Designing a minibinder against a glycosyltransferase domain

The surface covered by this binder is made of helices and loops, and it mixes nonpolar side chains with charged ones. It belongs to a glycosyltransferase subfamily 4-like N-terminal domain-containing protein from Bacillota.

Target sequence: MRIGIDARPLISESPSGIGIYLLEILRNLERNENTTYILYTNEPIRNQDPVLTGFEKRVVHGKIGTFTICFGLDKALKADKIDEFWGTEHMLPLFAHGVKKVLTVHDLALLINPKWGSRKNAIMQNIFCRLSCKRADKIIAVSEATKKDVVSLLSIDANKITAILNGGVQRVYNSL

Starting binder, 65 residues: MFEEYEAEAARILGKITFLIMESEKIEEVEEEILELLKEFMNVDYPQELKDDIKKEFIKLIKELK

Structure prediction before any mutation:
Amino acid sequence: MRIGIDARPLISESPSGIGIYLLEILRNLERNENTTYILYTNEPIRNQDPVLTGFEKRVVHGKIGTFTICFGLDKALKADKIDEFWGTEHMLPLFAHGVKKVLTVHDLALLINPKWGSRKNAIMQNIFCRLSCKRADKIIAVSEATKKDVVSLLSIDANKITAILNGGVQRVYNSL
Amino acid sequence: MFEEYEAEAARILGKITFLIMESEKIEEVEEEILELLKEFMNVDYPQELKDDIKKEFIKLIKELK
Repeated sequence: MRIGIDARPLISESPSGIGIYLLEILRNLERNENTTYILYTNEPIRNQDPVLTGFEKRVVHGKIGTFTICFGLDKALKADKIDEFWGTEHMLPLFAHGVKKVLTVHDLALLINPKWGSRKNAIMQNIFCRLSCKRADKIIAVSEATKKDVVSLLSIDANKITAILNGGVQRVYNSL
Repeated sequence: MFEEYEAEAARILGKITFLIMESEKIEEVEEEILELLKEFMNVDYPQELKDDIKKEFIKLIKELK
């Protein structure tokens, strides 16, 4: 099985909270000979965590990371024979047919309080997140509060959403 | 075959996104965006996905006014 992972949170050398979360997932993945993981970004990964030496990396060049993930990955995913894609930062490849889509949703602060970012960027992120949630086969919410927000603010079926419980992050991704 | 239709859909949506992000006032680019959305609806792609995308961009234009 071949799994593509949105690794944009690792483009920065100093990871954000989403980047730290992704590094913890990668450290704790149960590796087997039947599964290959490929890290997708629109720029080279600059994070230097040693775990990253164990993963294939694919740069699909694009100025806007959100646009690259949502619209720009389809050829690369097909060429890499990706069976399943993990959206780690609210975004999925919307036009990738035949790929199981798993989306992780973190904090929806921009949806709840748009004044915290540029208004245009906040609204664009909201739209692409909503579209990605609609296209997802499974949604992983980082908390019960996030799950409630996805249901109420984005009108997504609760049956597609699994909230991470205490100590469950690695367990959820390894059970995919 | 999918590559051609996927590339065309992605190009159109990228141009719409660029117009939105670069404009000072959405009214200045609204007509061009609506024409691009018409072009997007003609791409050979699942109708349900195209409808959803169109609805979200129309909502975005309204919210930016």

Every structure and every effect on binding described here is computed rather than measured. Each design mutates the baseline, the best binder so far, and its mutations are dropped unless it becomes the new baseline.

Design 1. E6Y puts an aromatic ring on binder helix 1. The starting binder has no reliable placement, so the partners of Glu6 are unknown. The variant is the stronger predicted binder and becomes the baseline. Tyr6 rests against target Phe67, Phe71 and Gly72, which may provide an initial nonpolar foothold.

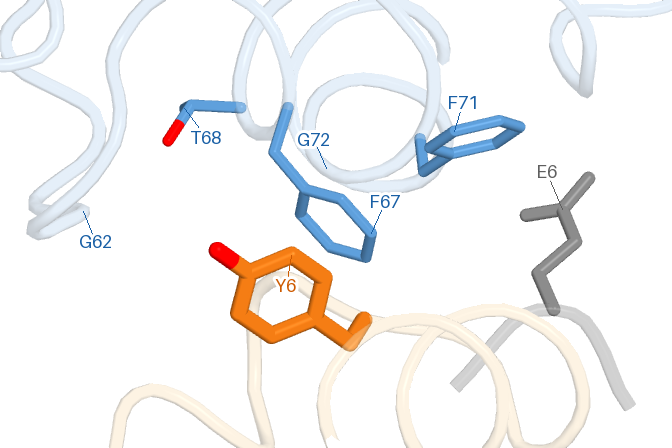
E6Y near target Phe67, Phe71 and Gly72, with the old side chain gray, the new one orange and target residues blue. Each close-up shows one of several predicted models, with close polar atoms joined by dashes; the text goes by what most predictions agree on, which may be fewer bonds.

Design 2. F40Q+L49S+E56K alters helices 2 and 3. Phe40 grazes target Phe95, Leu49 meets target Phe95 and Arg135, and Glu56 lies against target Ile127 and Leu131 while salt-bridging Arg130. In this variant, the predicted hold is much weaker, with no reliable placement. Lost packing at 49 and charge repulsion at 56 are both plausible causes.

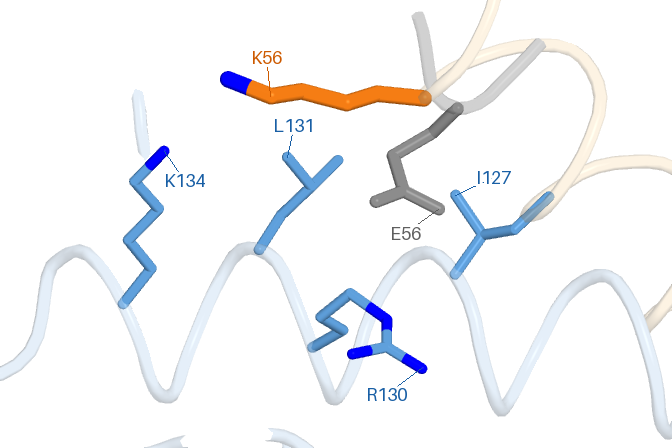
E56K with target Ile127, Arg130 and Leu131.

Design 3. I20E+E48D+E56D adds a charge to helix 1 and shortens two acids on helix 3. Ile20 makes a backbone hydrogen bond to target Lys120, Glu48 brushes target Arg135, and Glu56 pairs with target Arg130. With these mutations, the hold is expected to loosen sharply. The binding position becomes uncertain, perhaps because Asp56 reaches less far or position 20 loses its nonpolar character.

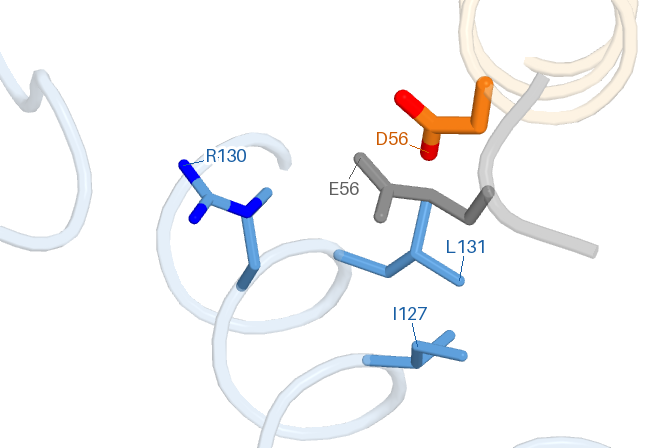
E56D with target Ile127, Arg130 and Leu131.

Design 4. L13F+E48Y introduces two rings. Leu13, on helix 1, nestles among target Phe67, Phe71 and Phe95, whereas Glu48 hardly reaches target Arg135. The variant is the weaker predicted binder and docks unreliably. Phe13 may crowd the aromatic cluster, although Tyr48 could also contribute.

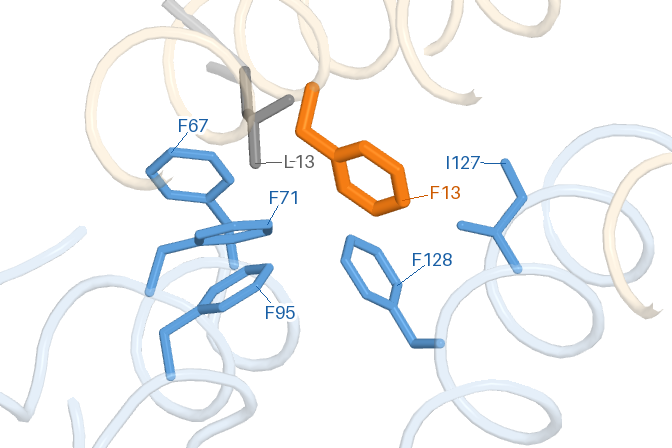
L13F with target Phe67, Phe71 and Phe95.

Design 5. D52E lengthens a helix 3 acid that salt-bridges target Lys134 and Arg135. In this variant, the modelled hold is weaker, and no dependable contacts emerge. Since the charge is unchanged, side-chain length probably matters here.

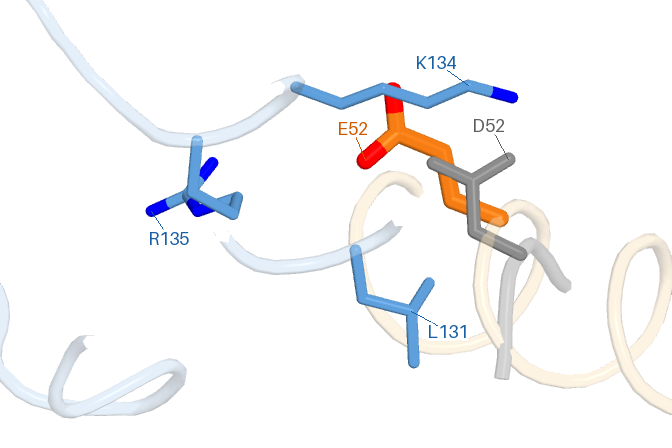
D52E with target Lys134 and Arg135.

Design 6. A9P+L13K changes helix 1, where Ala9 touches target Phe95 and Leu13 sits in the target's phenylalanine cluster. With both present, the hold is predicted to loosen greatly, leaving the placement unresolved. Proline tends to break helices and burying lysine is costly, so either could be responsible.

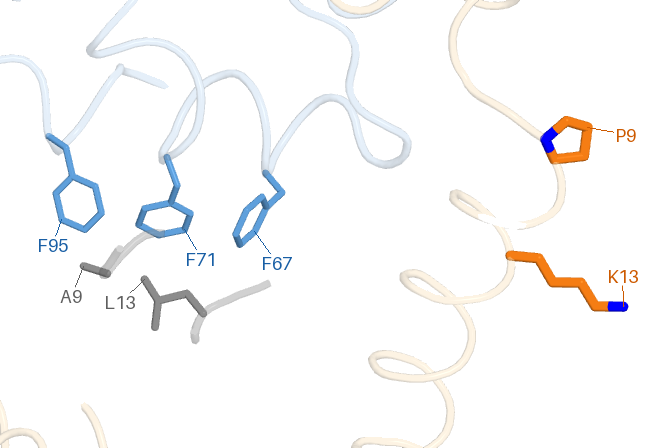
A9P+L13K with target Phe67, Phe71 and Phe95.

Design 7. E3K+L49M replaces Glu3 on helix 1, which has no regular partner, and Leu49, which lies against target Phe95 and Arg135. The variant is computed to be the weaker binder, and its position is uncertain. Flexible methionine may fit less snugly than leucine, but the charge reversal cannot be excluded.

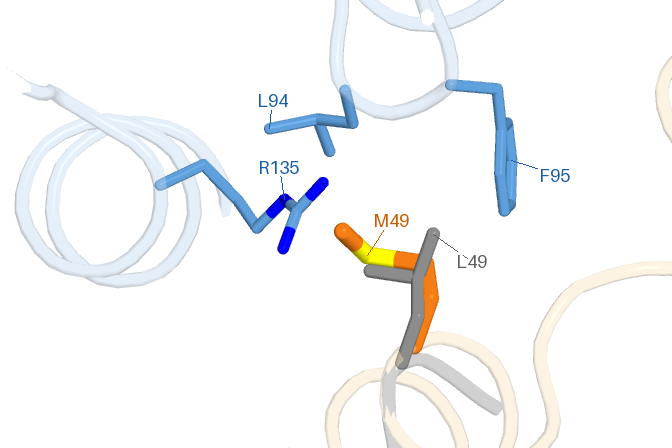
L49M with target Leu94, Phe95 and Arg135.

Design 8. P46E+E48D changes Pro46, a loop residue without lasting target contact, and Glu48, at the fringe of target Arg135. In this variant, the predicted hold is stronger, and both mutations join the baseline. Glu46 forms a salt bridge with target Arg135, binder Asp52 loses its own bridge to that residue, and Asp48 has no stable partner. The loop may offer a better place from which to meet this positive charge.

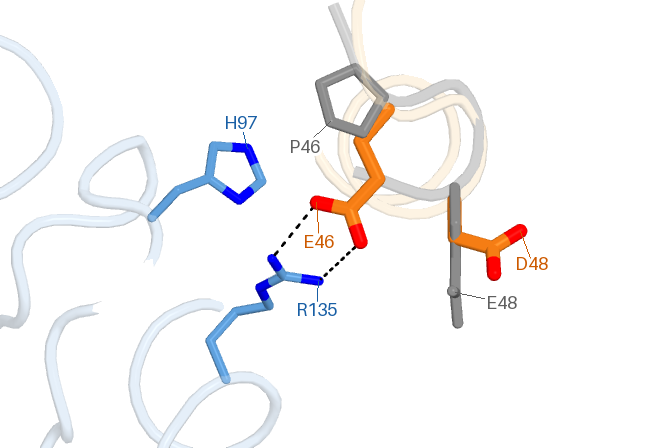
P46E+E48D with target His97 and Arg135.

Design 9. Y6E+M21F+L60A spans helices 1 and 3. Tyr6 now lies against target Asp74 and His97, Met21 against target Lys120 and Met124, and Leu60 against target Ile123, Met124 and Ile127. With these mutations, the hold is predicted to tighten greatly, giving a new baseline. Phe21 keeps methionine's partners and adds target Asn121 and a backbone hydrogen bond to Lys120. Ala60 retains only target Ile127, and Glu6 has no persistent contact. Binder Ile20 and Phe57 both settle onto target Met124. A larger residue at 21 and a smaller one at 60 may seat the helices better, though neither is tested alone. The earlier tyrosine is evidently dispensable here.

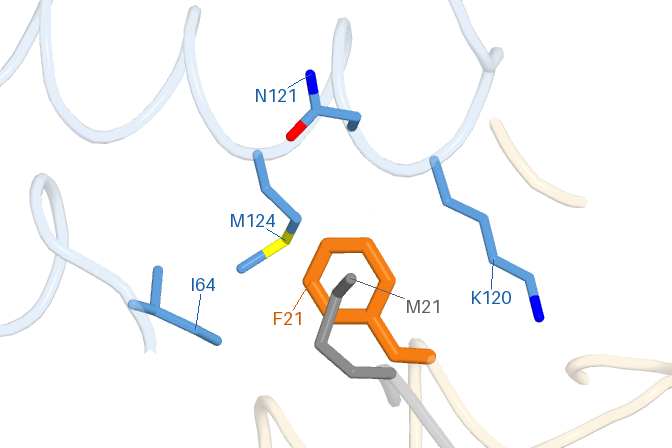
M21F with target Lys120, Asn121 and Met124.

Design 10. T17I+I20E affects helix 1, where Thr17 touches target Phe67 and Met124, and Ile20 engages target Lys120 and Met124. The variant is by far the weaker predicted binder, without a trustworthy placement. As in design 3, glutamate may suit position 20 poorly, though the bulkier Ile17 could also interfere.

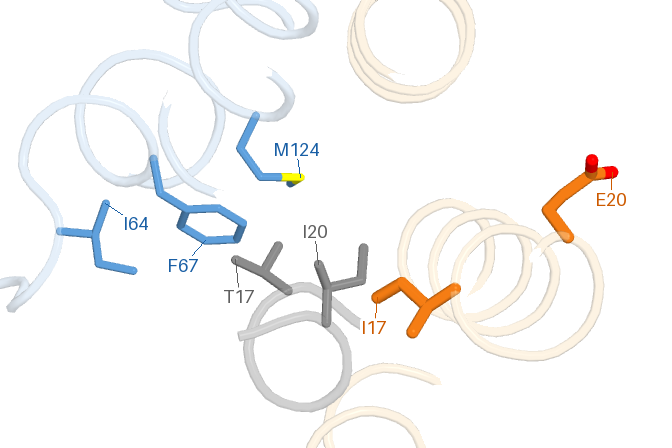
T17I+I20E with target Ile64, Phe67 and Met124.

Design 11. A7E+F21M also changes helix 1. Ala7 skims target Asp74 and Lys75, while Phe21 covers target Lys120, Asn121 and Met124. In this variant, the computed hold is about the same, so the baseline stays. Met21 keeps only packing with target Lys120, but Glu7 salt-bridges target Lys75 and binder Tyr45 hydrogen-bonds to target His97. Gains and losses may cancel.

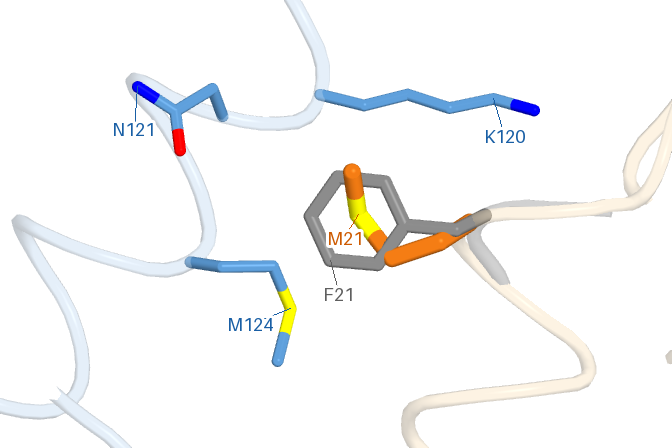
F21M with target Lys120, Asn121 and Met124.

Design 12. A10F+L64Q replaces Ala10 on helix 1, which faces target Phe71, and Leu64 on helix 3, which touches target Lys120 and Ile123. With both present, the hold is expected to loosen. Phe10 adds target Phe67 and Gly72, and Gln64 hydrogen-bonds to target Arg119. However, binder Ile20 and Glu63 lose their backbone hydrogen bonds to the target, suggesting that local gains disturb the wider fit.

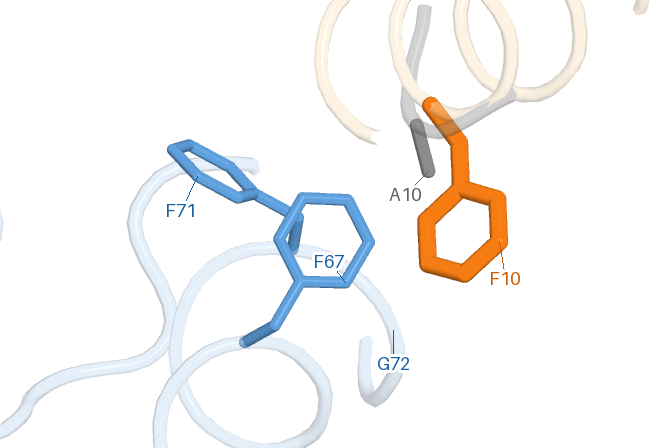
A10F with target Phe67, Phe71 and Gly72.

Design 13. E8M+F40L changes Glu8 on helix 1, which has no consistent partner, and Phe40 on helix 2, which only grazes target Phe95. The variant is the stronger predicted binder and becomes the baseline. Neither new side chain stays in touch with the target, so their contacts do not explain the gain. The effect may be indirect: binder Glu3 now salt-bridges target Lys78, and binder Glu6 hydrogen-bonds to the backbone of target His97, although some other contacts disappear.

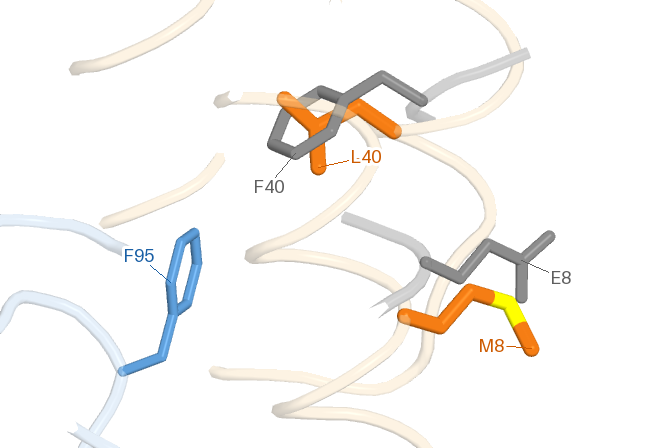
E8M+F40L with target Phe95.

Design 14. G14Y+L49R enlarges Gly14 on helix 1, in faint contact with target Ile64 and Phe71, and replaces Leu49 beside target Phe95 and Arg135. In this variant, the modelled hold is far weaker, with no settled position. Tyr14 may lack room, and Arg49 may repel target Arg135.

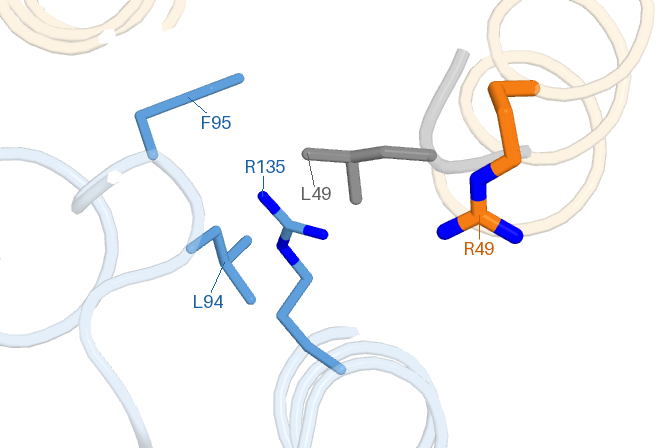
L49R with target Leu94, Phe95 and Arg135.

Design 15. S23P+K62E replaces loop residue Ser23, which makes a backbone hydrogen bond to target Lys120, and Lys62 on helix 3, which lacks a regular partner. With this pair, the hold is predicted to loosen severely, and docking becomes unreliable. Proline may distort the loop, though the charge reversal could matter too.

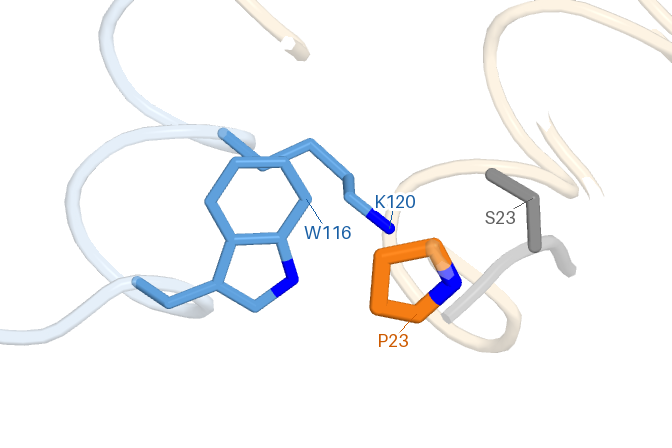
S23P with target Trp116 and Lys120.

Design 16. F21L+F57L removes two rings. Phe21 now spans target Ile64, Phe67, Lys120, Asn121 and Met124, while Phe57 on helix 3 meets target Met124, Ile127 and Phe128. The variant is predicted to be neither clearly stronger nor weaker, and the baseline stands. Leu21 keeps target Phe67, Lys120 and Met124, Leu57 just reaches Met124, and binder Thr17 gains target Phe128. Repacking may compensate for the smaller side chains.

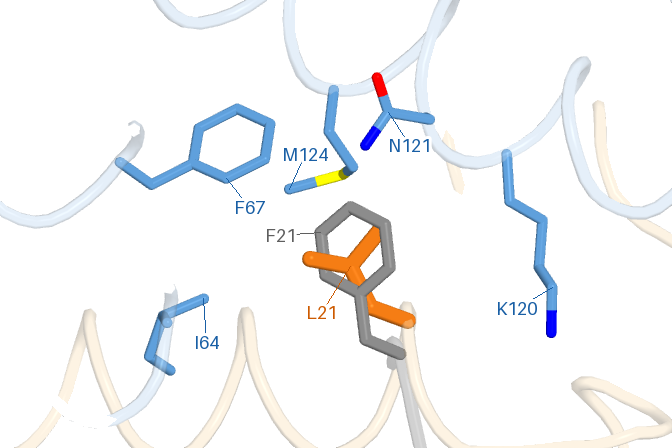
F21L with target Phe67, Lys120 and Met124.

Design 17. E6Q+I20K neutralizes Glu6, which contacts target Phe95 and His97, and puts a charge in place of Ile20, against target Lys120 and Met124. In this variant, the predicted hold is much weaker, and its contacts are uncertain. Lys20 may sacrifice packing and repel target Lys120, but the effect of Gln6 cannot be separated out.

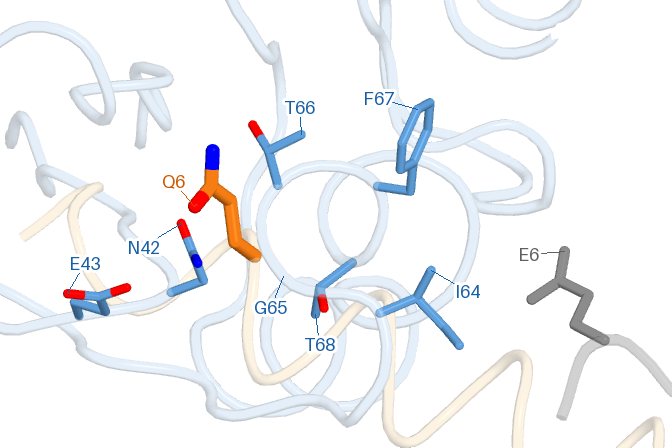
E6Q with target Asn42, Glu43, Ile64 and Phe67.

The best predicted binder overall is design 13, far ahead of the start and differing from it by E8M+M21F+F40L+P46E+E48D+L60A.

Final sequence: MFEEYEAMAARILGKITFLIFESEKIEEVEEEILELLKELMNVDYEQDLKDDIKKEFIKAIKELK

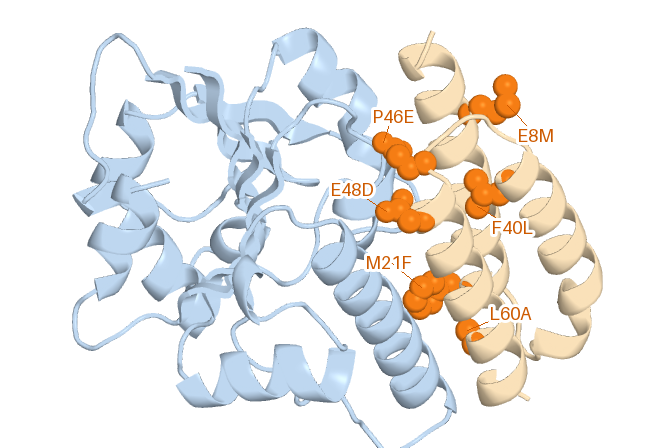
The final complex, with the target pale blue, the binder pale orange and side chains that differ from the start as orange spheres.

The predictions favor a largely nonpolar face on binder helices 1 and 3. Small Ala9 and Ala10 and aliphatic Leu13, Leu49 and Ile53 cover the patch around target Phe71 and Phe95. Binder Thr17, Ile20, Phe21 and Phe57 surround target Met124, with leucine tolerated at 21 and 57. Around this core, the predictions favor acids facing the target's basic residues: Glu3 with Lys78, Glu46 with Arg135, Asp52 with Lys134 and Glu56 with Arg130.

They disfavor lengthening binder Asp52. On the less certain evidence of combined mutations, they also disfavor charges at binder positions 13, 20 and 49, large rings at 10, 13 and 14, proline at 9 or 23, and shortening Glu56 or reversing its charge.